# Designing a minibinder for a Planctomycetaceae thioesterase family protein

The target is a thioesterase family protein from a Planctomycetaceae bacterium.

Target sequence: MDLPKIGTSHETTFIVEPQHAIPFPDLPPVLATPWIVWHLEATAYYMLQPTLPEGHITVGTHIELDHLAPALVGADISCRCKVVNVDGNVITLHVEALEGSETLSKGLHKRHVVDVIRFARRLEGKILTDSGPVTPLPPTKDEADT

Starting binder: LKKPKWIDVMYPMEKFGPFSPMRVKLSDEADVQAWIQFFEQLLEKTDSPLRKRIYRRSIKALRAI

The predicted pose of the binder on its target:
Amino acid sequence: MDLPKIGTSHETTFIVEPQHAIPFPDLPPVLATPWIVWHLEATAYYMLQPTLPEGHITVGTHIELDHLAPALVGADISCRCKVVNVDGNVITLHVEALEGSETLSKGLHKRHVVDVIRFARRLEGKILTDSGPVTPLPPTKDEADT
Amino acid sequence: LKKPKWIDVMYPMEKFGPFSPMRVKLSDEADVQAWIQFFEQLLEKTDSPLRKRIYRRSIKALRAI
């Protein structure tokens, strides 16, 4: 299994949806930061997944963004990520979101390579007594996309 | 919020149930409110008791700022 190489990059696009924009006084609704993070994380996740050993995923552990310009509902947003460092199981990426040639946000994102079963077990130990061991929570399309 | 703050949230992964413990930068009060609204939207849409607990914990932590 080859680790991701520094310089490896990926791009996805999305259209800003009304439910992911936040109204402000005297301004039209603008794309909210958490949904930018959502799409940047997904872009990095899908870029890295094919490079990993079987039974492993990456999980996000850090994100820091500079907010440079807003985007309105209906805007076509490009999400870009690029590997800038790999240190053991920690991958550091430069990330940015753009509308056309205009940079909307940019910053740093860190992901850790983890064994899925081991990671899920740790989460269960922290938060599980309400759900029980027989109720795994797969992401739904509606939960992830809306 | 006059200065940037960092808060740890349990950020949902797009594809599967495991949550990323993620540190996010909060630059001002608008960021705090944007993150609260994000988790409120997720809370409203999920039928999962586990996800509801996680989202409520994140909202409570954000409101305590």
């Amino acid at each position: 299994m080859d680790l991701p190489k520094i310089g490896t990059s990926h791009e996805t696009t999305f259209i800003v949806e009304p439910q992911h924009a936040i109204p402000f006084p005297d301004l039209p609704p603008v794309l909210a930061t958490p949904w930018i993070v959502w799409h940047l994380e997904a872009t990095a996740y899908y870029m890295l997944q094919p490079t990993l050993p079987e039974g492993h995923i990456t999980v996000g552990t850090h994100i820091e963004l500079d907010h440079l310009a807003p985007a309105l509902v209906g805007a076509d947003i490009s999400c870009r990520c690029k590997v800038v460092n790999v240190d053991g199981n920690v991958i550091t990426l430069h990330v940015e979101a753009l509308e056309g040639s205009e940079t909307l946000s940019k910053g740093l994102h860190k992901r850790h390579v983890v064994d899925v079963i081991r990671f899920a077990r740790r989460l269960e130990g922290k938060i599980l007594t309400d759900s029980g061991p027989v109720t795994p929570l797969p992401p739904t399309k509606d939960e992830a996309d809306t | 919020l006059k200065k940037p703050k960092w808060i740890d949230v349990m950020y949902p992964m797009e594809k599967f149930g495991p949550f990323s413990p993620m540190r996010v930068k909060l630059s001002d009060e608008a960021d705090v409110q944007a993150w609260i609204q994000f988790f409120e939207q997720l809370l409203e849409k999920t039928d999962s008791p586990l996800r509801k607990r996680i989202y409520r914990r994140s909202i409570k932590a954000l409101r305590a700022i």

Every structure and binding outcome here is a computational prediction, not a measurement.

## 1. Tyr11 and Ala34

Problem: The first candidate has asparagine in place of the binder's Tyr11 and tryptophan in place of its Ala34. Tyr11, on the first strand, rests on the target's Val37, Trp38 and Glu41 and hydrogen-bonds to the backbone of Pro34 and Trp38. Ala34, on the first helix, touches that same proline. Does binding get better or worse?

Solution: Much worse, most likely. No reliable complex emerges, and either substitution could be responsible. The starting binder remains the template, the best design so far.

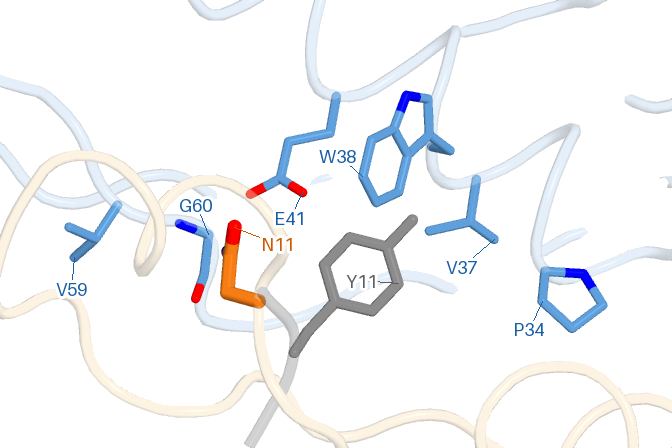
Asparagine (orange) in place of Tyr11 (gray), laid onto the earlier pose, with target residues including Val37, Trp38 and Glu41 in blue. Each close-up shows one of several predicted models, with close polar atoms joined by dashes; the description keeps to bonds found in a majority of the models.

## 2. Phe38

Problem: Phe38, on the binder's first helix, lies against the target's Pro34, Trp35 and Trp38. True or false: asparagine in its place would outperform the template.

Solution: False, it is predicted to fall far short, with no dependable pose. A small polar amide is probably a poor partner for three largely nonpolar rings.

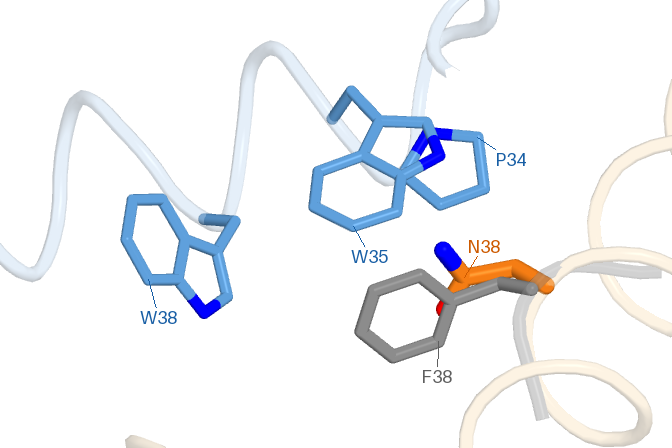
Asparagine in place of Phe38, with the target's Pro34, Trp35 and Trp38.

## 3. Pro12

Problem: The binder's Pro12, on the first strand, only grazes the target's Trp38 and Glu41. Would isoleucine in its place loosen the hold?

Solution: No, the predicted hold is about the same, and the template stays. Isoleucine finds no lasting contact. The binder shifts, and its Tyr11 trades its bonds to the target backbone for one to Glu41, so gains and losses may cancel.

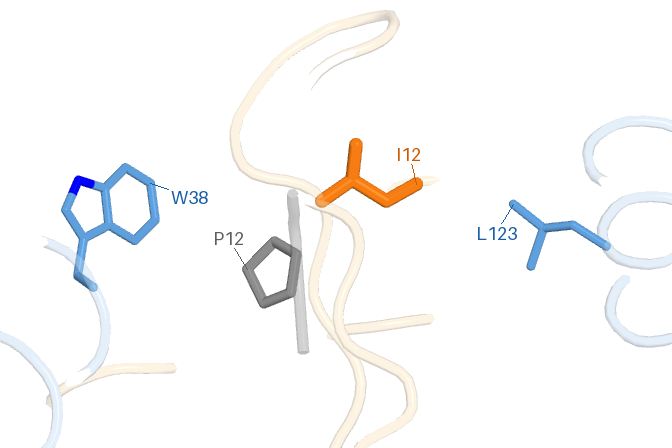
Isoleucine in place of Pro12, with the target's Trp38 and Leu123.

## 4. Met22

Problem: Met22, on the binder's second strand, lies along the target strand from Gly60 to Ile63. What affinity change is expected with leucine in its place?

Solution: A predicted increase, and this candidate becomes the template. Leucine touches the same residues, but being less flexible, it may lose less freedom on binding.

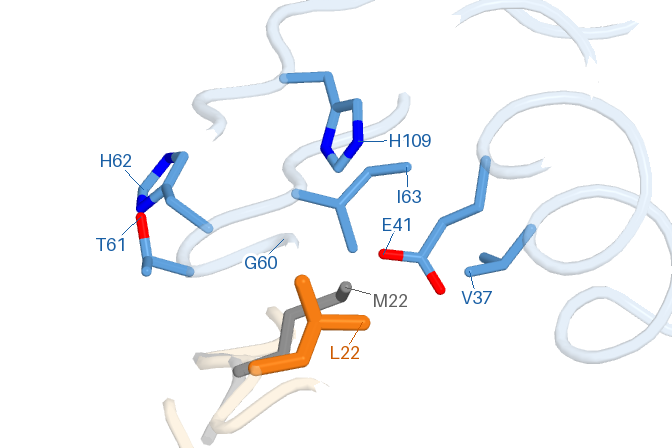
Leucine in place of Met22, with target residues including Gly60 through Ile63.

## 5. Phe38

Problem: This candidate has tyrosine in place of the binder's Phe38, which meets the target's Pro34, Trp35 and Trp38. Keep, cut or indifferent?

Solution: Cut; predicted binding worsens. Tyrosine loses the target's Trp38, and contacts elsewhere with its Leu123 and Ile127 disappear. Like asparagine, the added hydroxyl may be too polar for this patch.

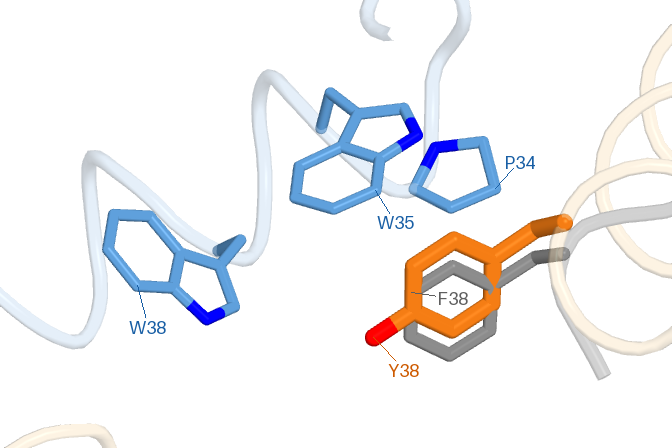
Tyrosine in place of Phe38, with the target's Pro34, Trp35 and Trp38.

## 6. Trp6 and Met13

Problem: The binder's first strand gets phenylalanine in place of Trp6, which touches the target's His62 and Glu64, and leucine in place of Met13, which touches its Tyr45 and Val59. Is binding better or worse?

Solution: Better, most likely, and both enter the template. Phe6 keeps the target's His62, while Leu13 now meets its Glu41. The contacts don't explain the gain, and neither substitution can claim it alone.

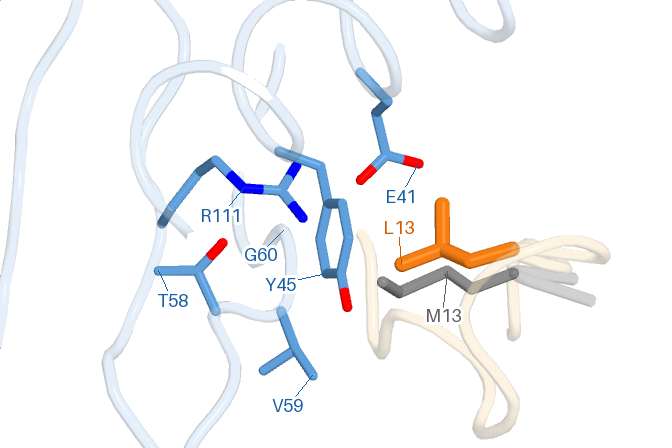
Leucine in place of Met13, with target residues including Glu41, Tyr45 and Val59.

## 7. Glu14 and Phe16

Problem: The loop between the binder's strands gets serine in place of Glu14, which brushes the target's Trp38, and tyrosine in place of Phe16, which has no stable contact. True or false: this beats the template.

Solution: False, it is expected to do far worse. Both new residues skim the target's C-terminal tail, and the binder's Arg57 loses a salt bridge to the target's Asp130. That loss may matter, but the substitutions can't be judged separately.

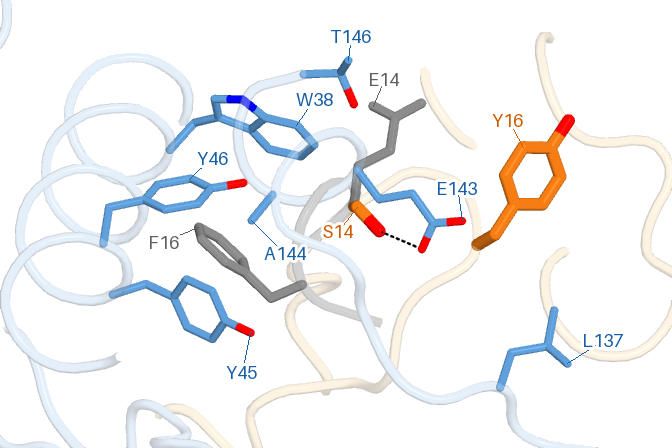
Serine in place of Glu14 and tyrosine in place of Phe16, with target residues including Trp38, Leu137 and Glu143.

## 8. Pro18

Problem: Pro18, on the binder's second strand, sits against the target's Ile57. Would alanine in its place loosen the hold?

Solution: Yes, the modelled hold loosens. Alanine makes no consistent contact, and the salt bridge from the binder's Lys25 to the target's Glu64 goes. Proline probably supplies both packing and stiffness.

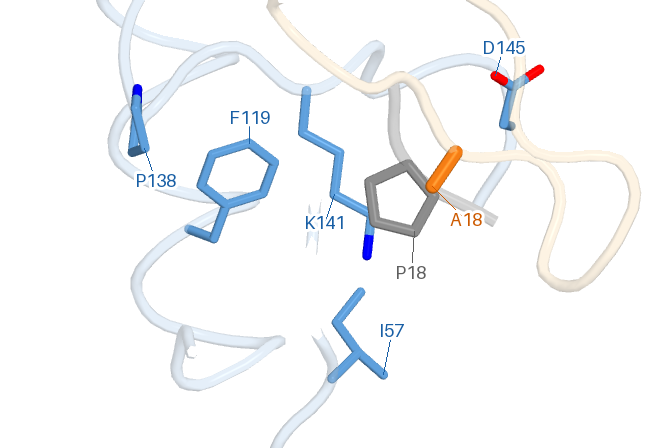
Alanine in place of Pro18, with target residues including Ile57 and Phe119.

## 9. Glu14

Problem: The binder's loop residue Glu14 lightly touches the target's Trp38. How should affinity change with leucine in its place?

Solution: A decrease is predicted, even though leucine settles against the target's Tyr46. This loop position may prefer a charged side chain to a greasy one.

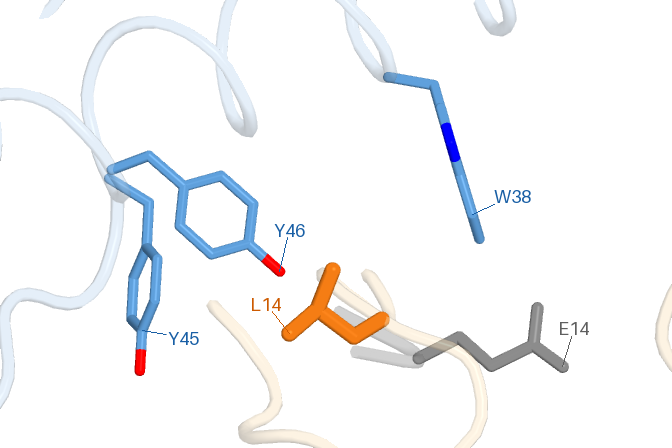
Leucine in place of Glu14, with the target's Trp38, Tyr45 and Tyr46.

## 10. Arg23

Problem: Arg23, on the binder's second strand, forms backbone hydrogen bonds with the target's Thr61 and Ile63. Tyrosine in its place: keep, cut or indifferent?

Solution: Cut; predicted binding worsens sharply, with no trustworthy pose. Tyrosine offers the same backbone, so perhaps its bulky ring hinders the strand pairing.

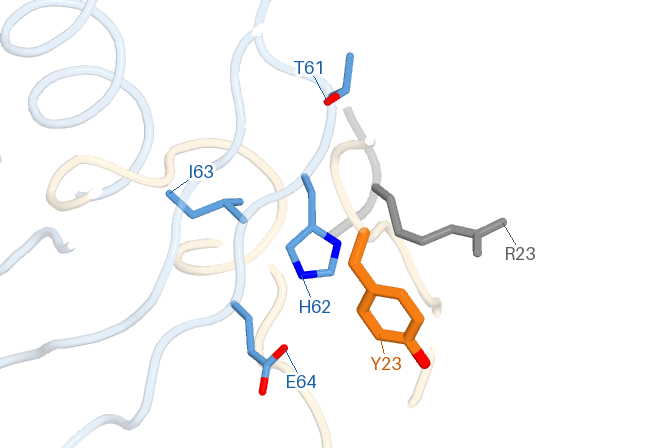
Tyrosine in place of Arg23, laid onto the earlier pose, with the target's Thr61 through Glu64.

## 11. Leu13 and Gln41

Problem: The binder gets aspartate in place of Leu13, which touches the target's Glu41, and methionine in place of Gln41, a first-helix residue hydrogen-bonded to the backbone of the target's Gln19. Better or worse?

Solution: Much worse, most likely. Asp13 loses contact, while Met41 swaps the hydrogen bond for packing against the target's Gln19 and Trp35. Repulsion between aspartate and the target's Glu41 could contribute, as could the missing bond.

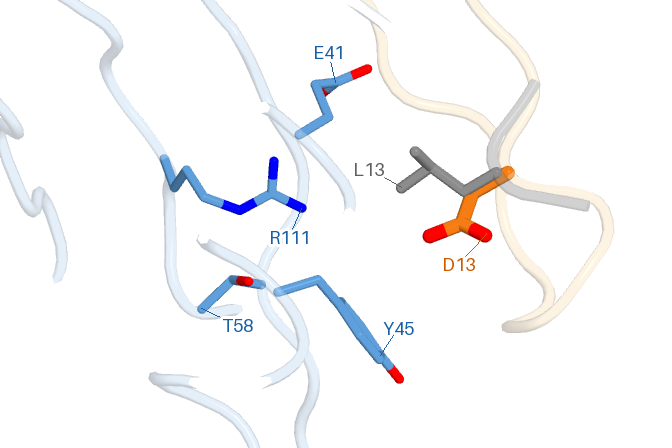
Aspartate in place of Leu13, with target residues including Glu41 and Tyr45.

## 12. Tyr11

Problem: The binder's Tyr11 covers the target's Val37, Trp38 and Glu41. True or false: arginine in its place would outperform the template.

Solution: False, it is predicted to underperform. Arginine forms a salt bridge with the target's Glu41 and a hydrogen bond to its Gly60 backbone, but the binder shifts. Those bonds apparently don't make up for the lost aromatic packing.

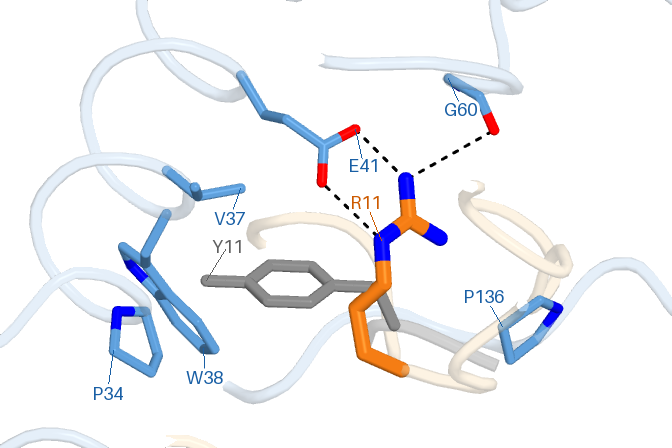
Arginine in place of Tyr11, with target residues including Trp38, Glu41 and Gly60.

## 13. Phe16

Problem: Phe16, in the binder's loop, has no lasting target contact. Would glutamine in its place loosen the hold?

Solution: Yes, in the prediction it loosens. Glutamine makes no stable contact either. Elsewhere, the binder's Arg57 comes close to the target's Lys126, and those like charges may repel.

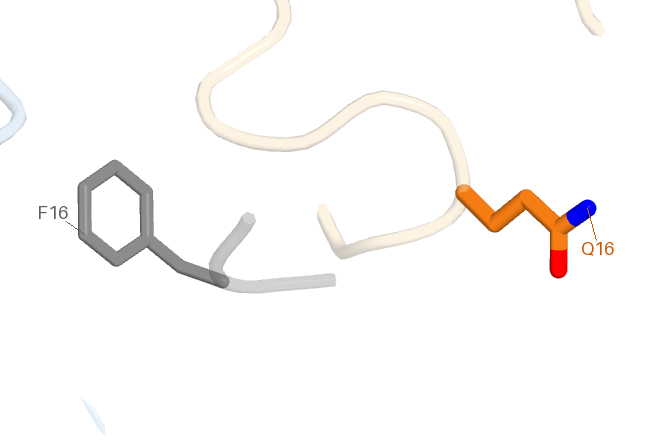
Glutamine in place of Phe16, with the old binder laid onto the new pose and no target residue close enough to draw.

## 14. Tyr11 and Lys60

Problem: The binder gets phenylalanine in place of Tyr11, which packs and hydrogen-bonds against the target helix around Trp38, and arginine in place of Lys60, a second-helix residue with no regular contact. What affinity change is expected?

Solution: A predicted increase, and both join the template. Phe11 keeps the packing on the target's Val37, Trp38 and Glu41, while Arg60 just reaches its Asp130. Tyrosine's hydrogen bonds seem dispensable, though either substitution could account for the gain.

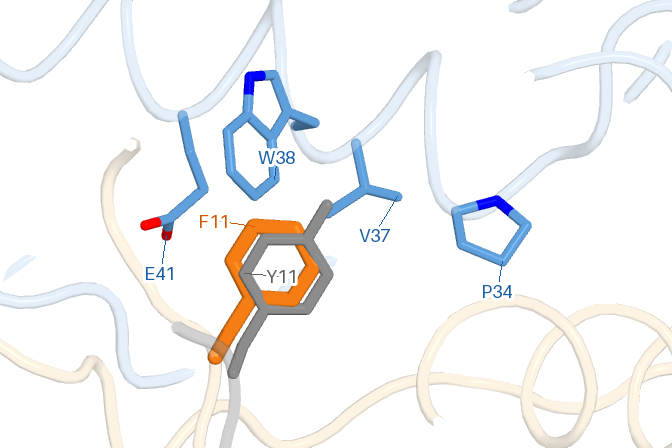
Phenylalanine in place of Tyr11, with the target's Pro34, Val37, Trp38 and Glu41.

## 15. Phe16

Problem: Glutamine in place of the binder's Phe16, which still has no firm contact, returns on the updated template. Keep, cut or indifferent?

Solution: Keep; predicted binding improves, and the template takes Gln16. It still holds nothing directly, but the binder's Leu13, Pro18 and Leu42 gain contacts with the target's Tyr46, Tyr45 and Trp38, respectively. The reversal from candidate 13 suggests an indirect effect that depends on the rest of the binder.

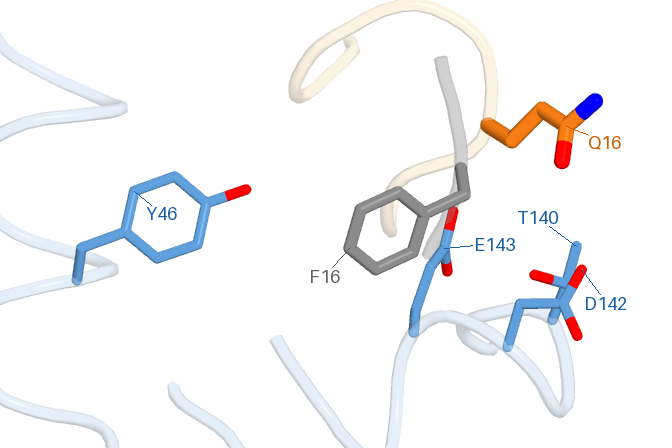
Glutamine in place of Phe16, with the target's Tyr46, Thr140, Asp142 and Glu143.

## 16. Ile7

Problem: Ile7, on the binder's first strand, makes no persistent target contact. Is binding better or worse with valine in its place?

Solution: Better, most likely, so Val7 is carried forward. It also stays off the target, but the binder's Ser20 now meets the target's Val59. The smaller side chain may let the strands settle differently.

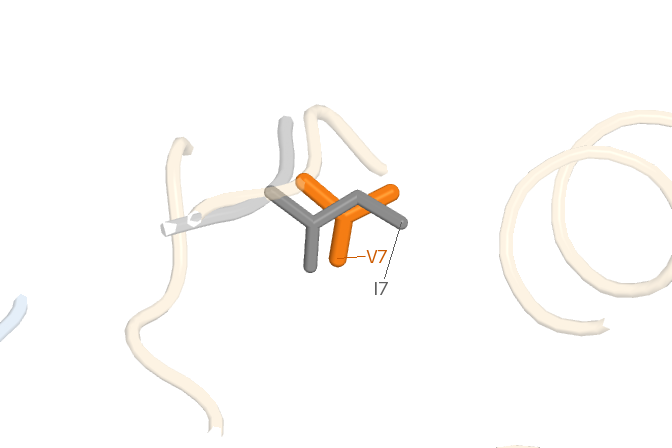
Valine in place of Ile7, with no target residue close enough to draw.

## 17. Phe11

Problem: The binder's Phe11 rests on the target's Val37, Trp38 and Glu41. True or false: tryptophan in its place would beat the template.

Solution: False, it is predicted to trail badly. Tryptophan keeps those partners and hydrogen-bonds to the target's Glu41, but the binder moves, losing contacts with the target's Ala42, Glu64 and Leu123. The double ring is probably too large.

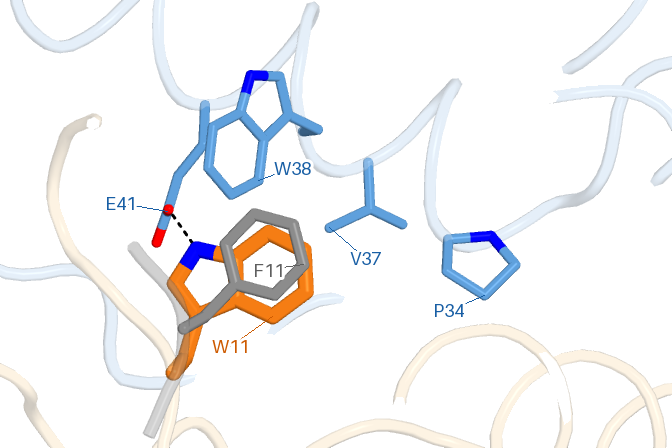
Tryptophan in place of Phe11, with the target's Pro34, Val37, Trp38 and Glu41.

## 18. Arg23

Problem: The binder's Arg23 pairs through its backbone with the target's Thr61 and Ile63. Would serine in its place loosen the hold?

Solution: No, the computed hold is essentially unchanged, and the template keeps arginine. Serine preserves the pairing, and the binder's Lys25 adds a backbone bond to the target's Ile63. The positive charge at position 23 appears unnecessary.

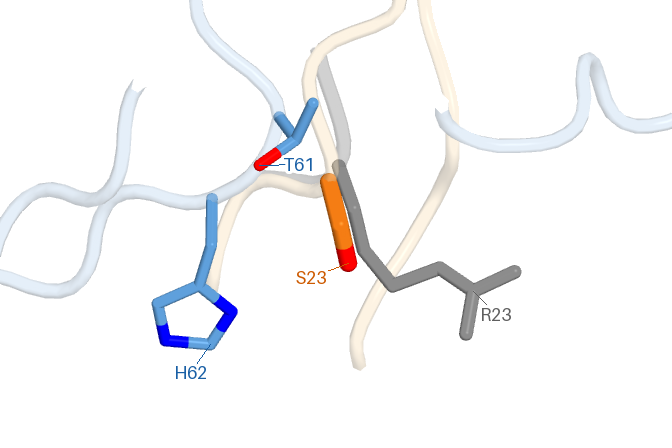
Serine in place of Arg23, with the target's Thr61 and His62.

## 19. Phe6 and Ala34

Problem: The binder gets serine in place of Phe6, which touches the target's His62 and Glu64, and methionine in place of Ala34, which touches its Pro34. What affinity change is expected?

Solution: A predicted decrease, so the template stands. Met34 keeps the target's Pro34 and reaches its Phe24, but Ser6 loses contact. Removing the ring is a plausible cause, though methionine may share the blame.

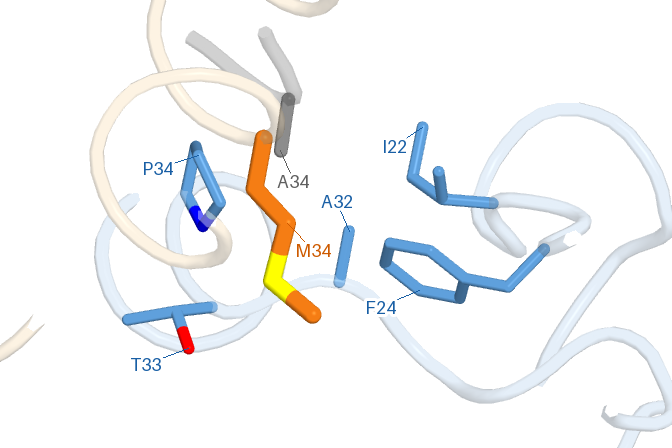
Methionine in place of Ala34, with target residues including Phe24 and Pro34.

## What this target wants

The best design is candidate 16, which carries Phe6, Val7, Phe11, Leu13, Gln16, Leu22 and Arg60. Its modelled interface is confident, and it is predicted to bind far better than the starting binder.

Final sequence: LKKPKFVDVMFPLEKQGPFSPLRVKLSDEADVQAWIQFFEQLLEKTDSPLRKRIYRRSIRALRAI

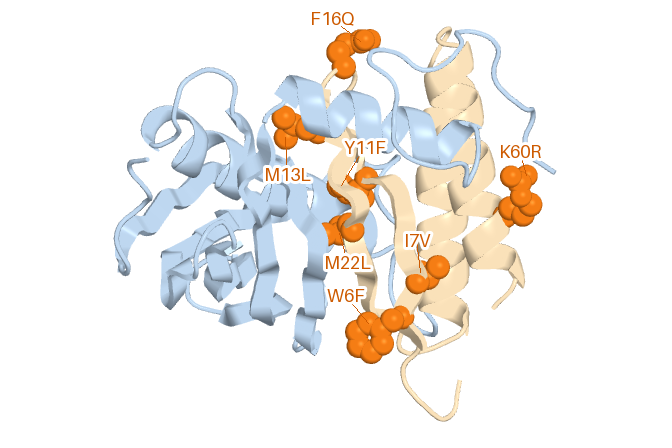
The final complex, with the target in pale blue, the binder in pale orange and the changed side chains as orange spheres.

The predictions favor a binder that pairs backbone to backbone with the target's Thr61 and Ile63, using arginine or serine at position 23. Beside it, leucine suits position 22, and the binder's Lys25 forms a salt bridge with the target's Glu64.

They also favor phenylalanine at binder positions 11 and 38, against the target helix spanning Pro34 to Glu41. The binder's Leu13 and Pro18 add nonpolar packing around the target's Tyr45, its Phe6 covers the target's His62, and its Glu14 hydrogen-bonds to the target's Tyr46.

The predictions argue against arginine or tryptophan at binder position 11, polar groups at 38, tyrosine at 23, alanine at 18 and leucine at 14. Aspartate at 13 and larger residues at 34 are suspect, but appear only alongside other substitutions. Overall, the models favor snug, medium-sized nonpolar side chains at the main contacts over extra bulk or extra polar bonds.